Interviewer: The target is the GrpE protein from Actinomycetota: MADQAIPSEDAETEIDIEETATEVDEETPSEVENPEILILKEQNAALLADLQRVQAEFDNFRRQNAKRQADLVEQAGGTLAEKLLPVLDACDAGIQQGLEDVIPVRNALIETLQGEGLEVVAHSGVEFDPERHDAIMHEAKEDSDKTTVDEIMRSGYLWKGRTIRPAMVRTIGPA

The starting minibinder is: MRRRSSSATEEDEMDREKALEVIEIALRALEEILEEFEQEDGNPPDDWPIEILREIIRRLREIYEEVAAEEE

In silico complex, binder last:
């Protein structure tokens, strides 16, 4: 029993229910009251408080463990997505070479993964976003006020809102 | 539905052969990844990543066979 968890969120009202006043029953002729009974009552109250503390700690442990297991499932999906990125890149390379029969293969991969939480970052013409894009080249344009994505050189991917790989892009905008 | 000269038809057939090679490489890579997951301890409480990977492989094999059958 590591501590007397006063800061537990127990409403001390119910804990203070075991107030020190238990000692007070005995303003009467206490010759009727057995001192051993009073000691046992205090010991029972202390044991009850300890059991309640252990129960609260166990409930908290179960809650934290359930959260950790949910986090592990989410991470496993992201790990799968990361391992599949080279396969997606190979499909993209074949399609860029004009191998049209690869298109349904890439689509099947993407559709299955999108149903599980994948998001593809592959649109040009959008405003540059450092969380989603990695600019490896930049073309200066004097008439532009914004940096935008001009070309997607390698697709980026998010898993359930978190970037697992930013898209490699060429940007265009002010120097 | 494009109709081309016999020379263009031969070019389409070579492109199909190259596409089949890309699909085979993708399938082999997927199967290797599946083997890694099947051999590792510490997967999540269910076999969710393994089940998804098997579904992807199944779908890609079907596409591979469809593309290969179109050579006739």
């Amino acid at each position: 029993m590591a501590d007397q968890a006063i800061p537990s969120e127990d409403a001390e009202t119910e804990i203070d229910i075991e107030e020190t006043a238990t000692e007070v029953d005995e303003e009467t002729p206490s010759e009727v009251e057995n001192p051993e009974i009073l000691i046992l009552k205090e010991q029972n109250a202390a044991l009850l408080a300890d059991l309640q503390r252990v129960q609260a700690e166990f409930d908290n442990f179960r809650r934290q463990n359930a959260k950790r297991q949910a986090d592990l499932v989410e991470q496993a999906g992201g790990t799968l997505a990361e391992k599949l990125l080279p396969v997606l890149d190979a499909c993209d390379a074949g399609i860029q070479q004009g191998l049209e029969d690869v298109i349904p293969v890439r689509n099947a991969l993407i559709e299955t993964l999108q149903g599980e939480g994948l998001e593809v970052v592959a649109h040009s013409g959008v405003e540059f976003d450092p969380e989603r894009h990695d600019a490896i080249m930049h073309e200066a344009k004097e008439d532009s006020d914004k940096t935008t994505v001009d070309e997607i050189m390698r697709s980026g991917y998010l898993w359930k809102g978190r970037t697992i790989r930013p898209a490699m892009v060429r940007t265009i905008g002010p120097a | 539905m494009r109709r081309r000269s016999s020379s263009a038809t031969e070019e389409d057939e070579m492109d199909r052969e190259k596409a089949l090679e890309v699909i085979e490489i993708a399938l082999r890579a997927l199967e290797e990844i599946l083997e890694e997951f099947e051999q590792e301890d510490g997967n999540p409480p269910d076999d969710w990543p393994i089940e998804i990977l098997r579904e992807i492989i199944r779908r890609l094999r079907e596409i591979y066979e469809e593309v290969a059958a179109e050579e006739e």

Where do they meet?

Designer: Two binder helices lie against a mostly helical site. The target offers greasy side chains, including L80, L84, V87, V105 and L109, bordered by the charged K83, E111 and E116. All structures and binding effects here are computed from models, not measured.

Interviewer: The first step is I33→Y/Q39→K. In the binder's first helix, I33 rests on the target's K83, while Q39 has no steady contact. Is that favourable or unfavourable for binding?

Designer: Strongly unfavourable, the prediction says. The variant finds no reliable placement. Tyrosine may be too bulky there, but the two changes can't be separated.

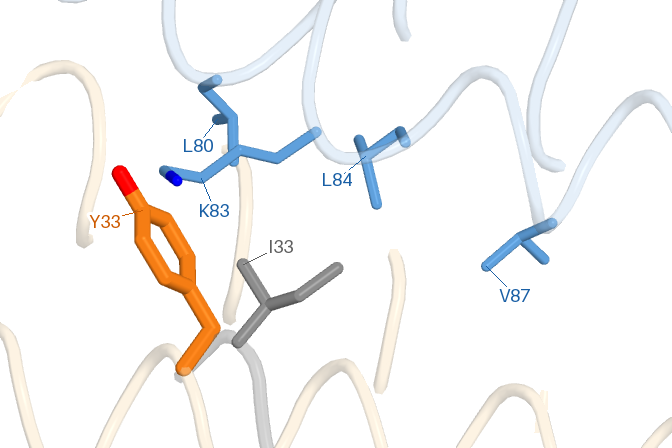
I33→Y beside the target's L80, K83, L84 and V87, with the old side chain gray, the new one orange and target residues blue. The close-ups each come from a single predicted structure, whose polar contacts are dashed; a bond that most other predictions lack is treated as absent in the text.

Interviewer: Binder R16 grazes the target's D101, and E36 forms a salt bridge with its K83. Tell me what R16→K/E36→K does to affinity.

Designer: It lowers predicted affinity sharply, leaving the binding mode uncertain. I suspect the charge reversal at 36, which would set lysine against lysine.

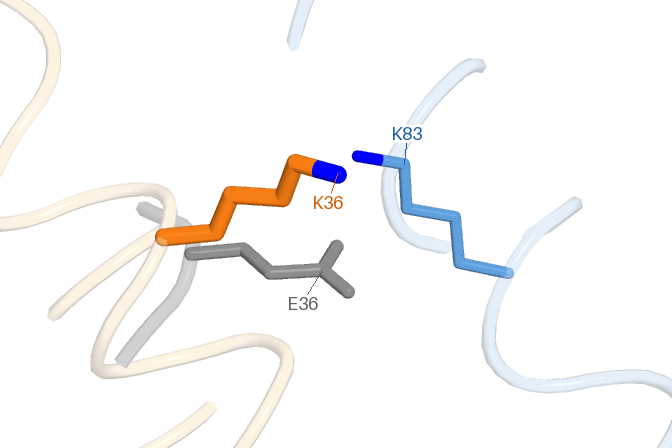
E36→K near the target's K83.

Interviewer: Next is L30→H/I56→W. L30 sits on the target's L84 and V87; I56, in the second helix, meets its L109, T112 and L113. Is binding impaired?

Designer: Yes, severely in the model, with no dependable arrangement. Polar histidine may suit the greasy surface poorly, and tryptophan may crowd it.

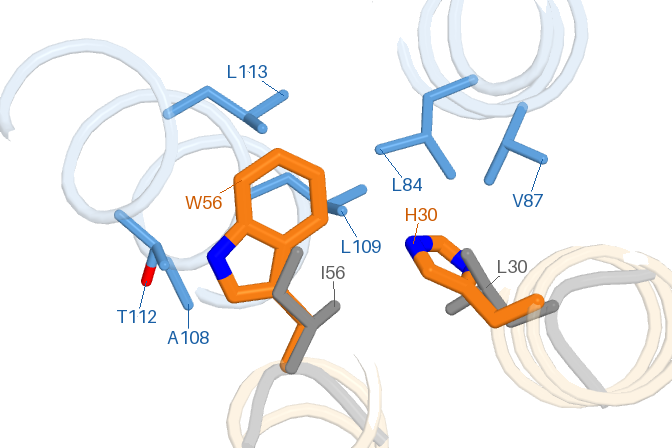
L30→H/I56→W overlaid on the parent's pose, with the target's L84, V87, A108, L109, T112 and L113.

Interviewer: Binder I52 lies against the target's L80 and E116. Up, down or flat after I52→H?

Designer: Predicted binding goes far down, and the docking becomes uncertain. This change comes alone, so the position probably needs aliphatic packing that a flat, polar ring can't supply.

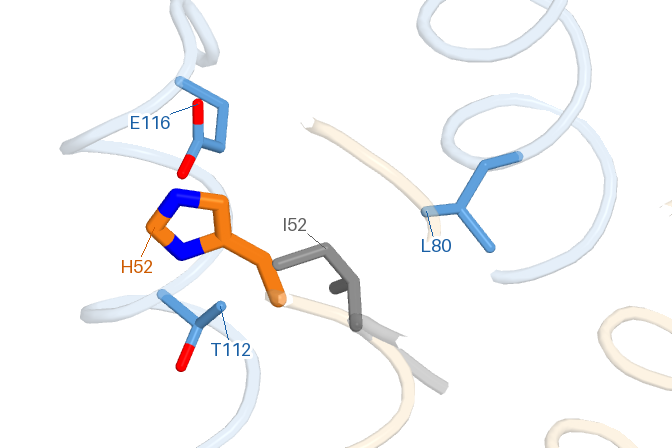
I52→H among the target's L80, T112 and E116.

Interviewer: M1 has no consistent contact. W48 covers the target's G77, E116 and W159, and hydrogen-bonds to E116. Tighter or looser after M1→S/W48→A?

Designer: Looser, as modelled. S1 stays uninvolved, A48 only brushes the target's V73, and binder L30 loses its packing on V87. Removing the broad indole ring is the likely cost.

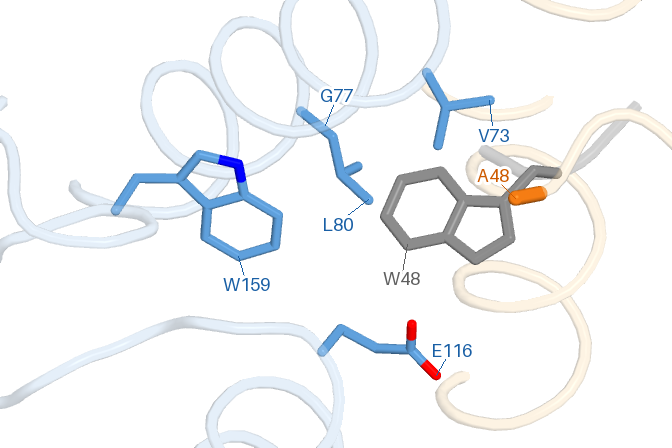
W48→A with the target's V73, G77, L80, E116 and W159.

Interviewer: Take R16→H/A19→N/L60→F. R16 grazes the target's D101, A19 skims its L99, D101 and V102, and L60 packs against its V105 and L109. Should this variant bind worse than the parent sequence, our best so far?

Designer: Yes, it's expected to. No trustworthy pose emerges, so contacts can't tell us which change matters.

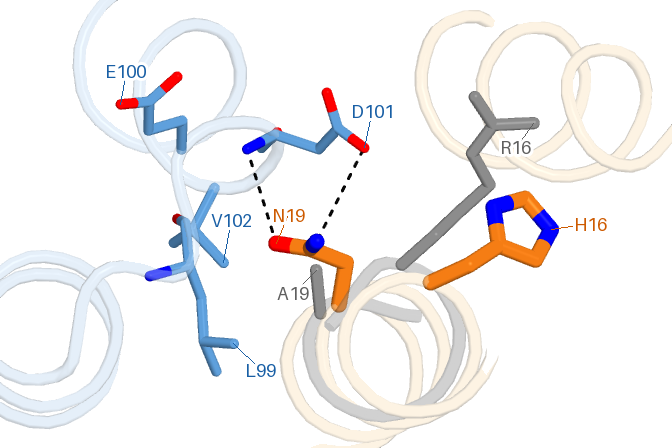
R16→H and A19→N near the target's L99, E100, D101 and V102.

Interviewer: K18 leans on the target's L99. Is K18→H favourable or unfavourable?

Designer: Unfavourable, by prediction. Histidine still meets L99, so the contacts don't explain the drop.

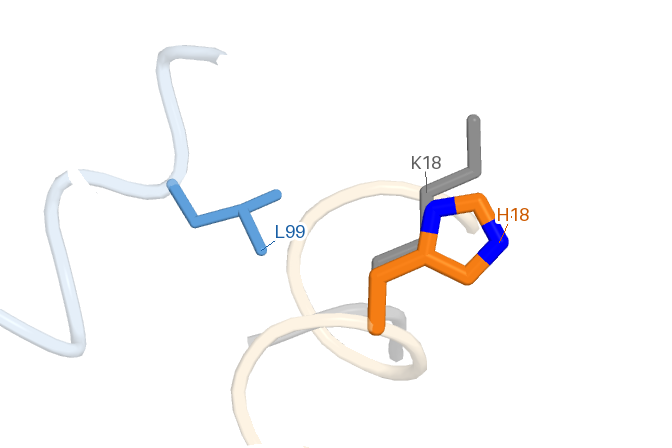
K18→H beside the target's L99.

Interviewer: A26 lightly touches the target's V87, I33 rests on its K83, and P49 skims its A76 and L80. What does A26→F/I33→W/P49→Y do to affinity?

Designer: Computed affinity falls a long way, with no convincing placement. Three large aromatic side chains together may hold the helices apart.

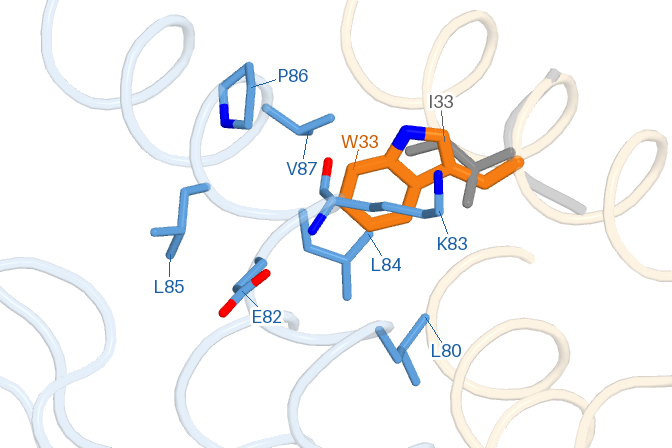
I33→W overlaid on the parent's pose, with the target's L80, E82, K83, L84, L85, P86 and V87.

Interviewer: Three binder leucines pack on the target: L30 on L84 and V87, L53 on L80, and L60 on V105 and L109. Does L30→A/L53→Q/L60→K impair binding?

Designer: Yes, the predicted loss is large, and the pose is unresolved. Shrinking one leucine and making two polar probably strips away too much hydrophobic surface.

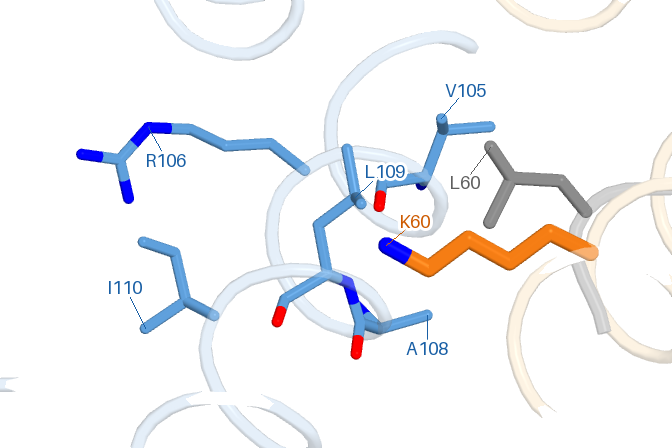
L60→K overlaid on the parent's pose, with the target's V105, R106, A108, L109 and I110.

Interviewer: Near the start of the second helix, P45 has no steady partner and P49 skims the target's A76 and L80. Up, down or flat after P45→G/P49→N?

Designer: Far up in the prediction, and this becomes the parent sequence. N49 hydrogen-bonds to the backbone of the target's A76 and packs on A76 and L80. G45 brushes the target's L72, V73 and A76, and W48 gains its V73. Proline can't donate a hydrogen bond, and removing both may let the helix settle closer, though neither change is isolated.

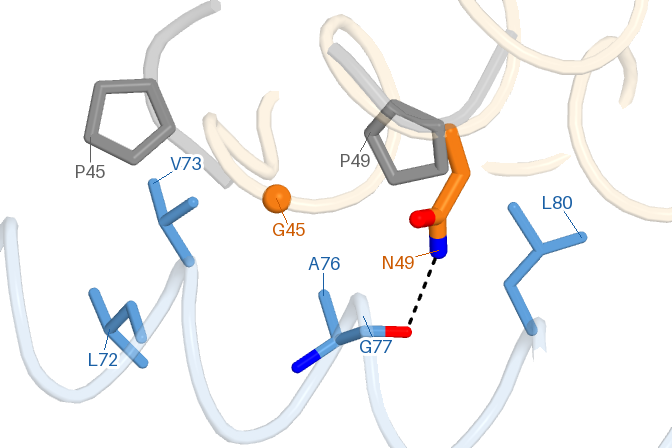
P45→G/P49→N with the target's L72, V73, A76, G77 and L80.

Interviewer: A29 only just reaches the target's V87; D46 and E72 have no regular contacts. Tighter or looser with A29→T/D46→S/E72→L?

Designer: Tighter, as computed, so all three carry forward. T29 packs on V87, plausibly filling a small gap. The other two still lack steady contacts, but shedding two negative charges could also matter.

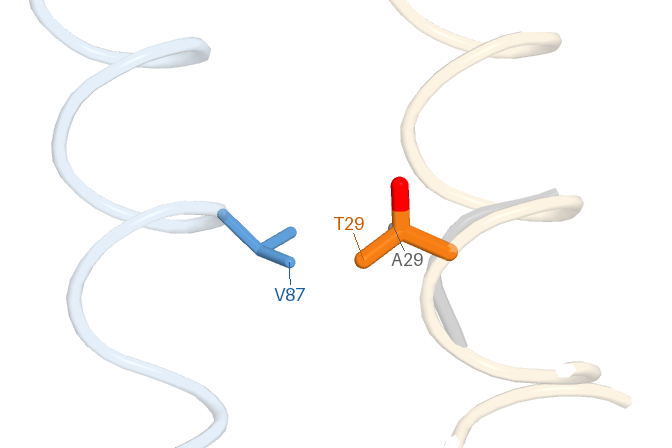
A29→T beside the target's V87.

Interviewer: L30 now only grazes the target's L84 and V87, while N49 has its backbone hydrogen bond and packing at A76 and L80. Should L30→I/N49→H bind worse than the parent sequence?

Designer: Yes, worse in the model. Yet H49 keeps those interactions, I30 packs on L84 and V87, and binder L53 gains L84. The contacts don't account for this result.

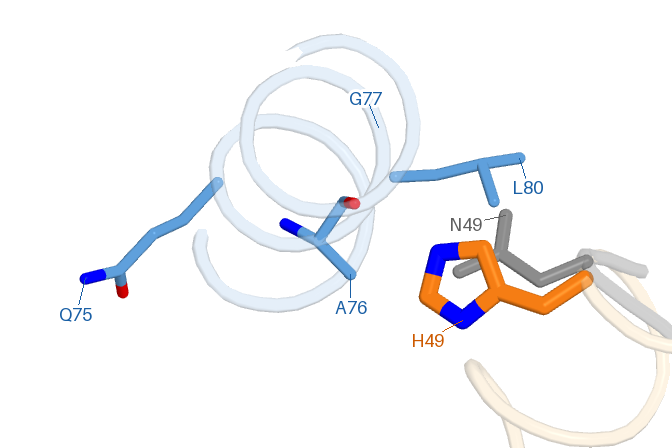
N49→H with the target's Q75, A76, G77 and L80.

Interviewer: I56 meets the target's L109, T112 and L113. Is I56→M favourable or unfavourable?

Designer: It's predicted to be favourable, and joins the parent sequence. M56 keeps those partners and adds the target's L84, although binder F37 loses its packing on L80. Methionine's longer, flexible chain apparently reaches further across the hydrophobic patch.

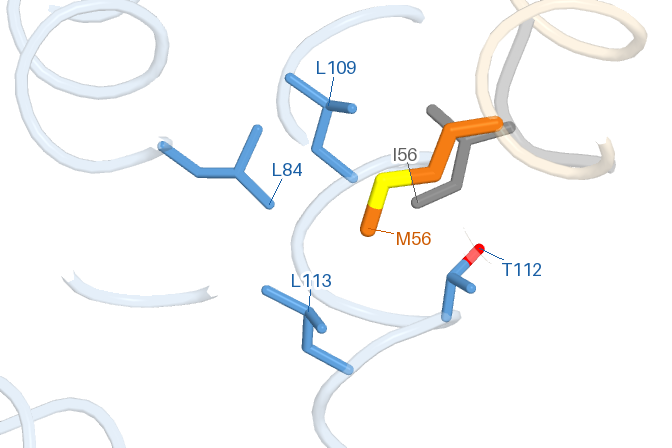
I56→M among the target's L84, L109, T112 and L113.

Interviewer: I33 and F37 both rest on the target's K83. R59 packs on its A108, salt-bridges to E111 and hydrogen-bonds to T112. What does I33→H/F37→Y/R59→K do to affinity?

Designer: It lowers modelled affinity. H33 keeps K83, and L30 gains L84, but Y37 merely brushes the target's T79, L80 and K83. K59 retains A108 and T112 without the salt bridge, so charge alone may not replace arginine's reach.

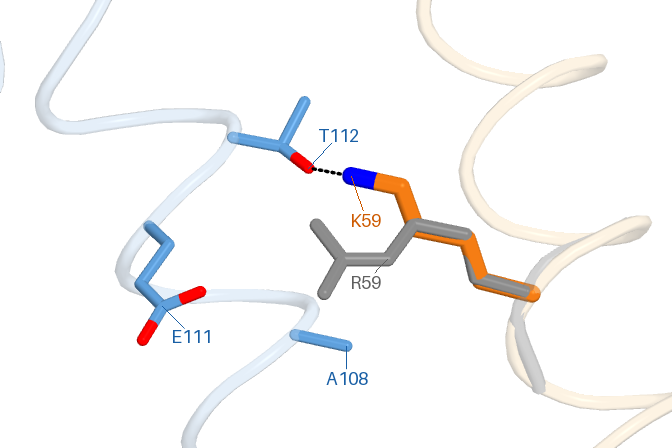
R59→K with the target's A108, E111 and T112.

Interviewer: With I33 on the target's K83 and R59 engaging its A108, E111 and T112, is binding impaired by I33→H/R59→S?

Designer: Yes, heavily, according to the prediction. H33 again keeps K83 and L30 gains L84, but S59 hardly reaches A108 and loses both polar interactions. That could explain a steeper fall than with lysine, although those variants also differ at 37.

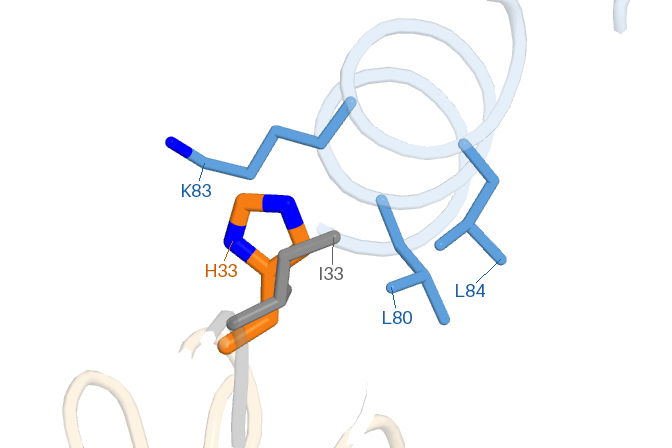
I33→H beside the target's L80, K83 and L84.

Interviewer: Which design comes out best?

Designer: The one carrying A29→T/P45→G/D46→S/P49→N/I56→M/E72→L. Its interface is confidently modelled, and it's predicted to bind far better than the start: MRRRSSSATEEDEMDREKALEVIEIALRTLEEILEEFEQEDGNPGSDWNIEILREMIRRLREIYEEVAAEEL

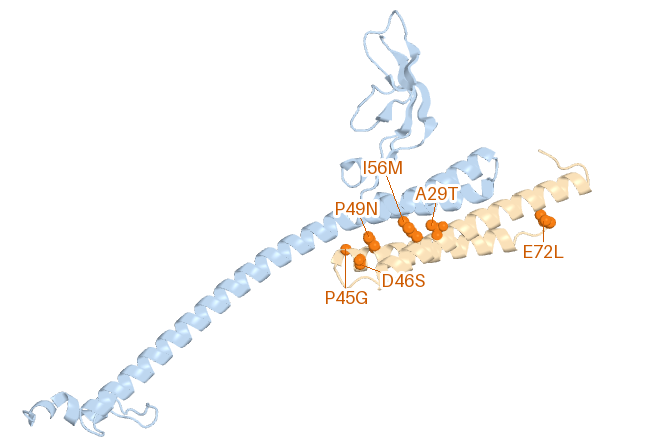
The final complex, with the target pale blue, the binder pale orange and side chains that differ from the start as orange spheres.

Interviewer: So what does this target want from a binder?

Designer: The predictions favour an aliphatic centre: binder I52 and L53 on the target's L80, flexible M56 spanning its L84, L109 and L113, and L60 on its V105 and L109. Alongside, they favour broad W48 against the target's W159, small G45, a hydrogen-bond donor like N49 for its A76 backbone, and compact T29 on its V87. At the edges, they favour acidic E36 facing the target's K83, arginine at 59 for its E111 and T112, and lysine over histidine at 18.

They discourage polar groups in the greasy centre, piling on aromatic bulk and breaking either salt bridge. The clearest evidence concerns positions 18, 52 and 56, which are changed alone; the rest is inferred from contacts and combined changes.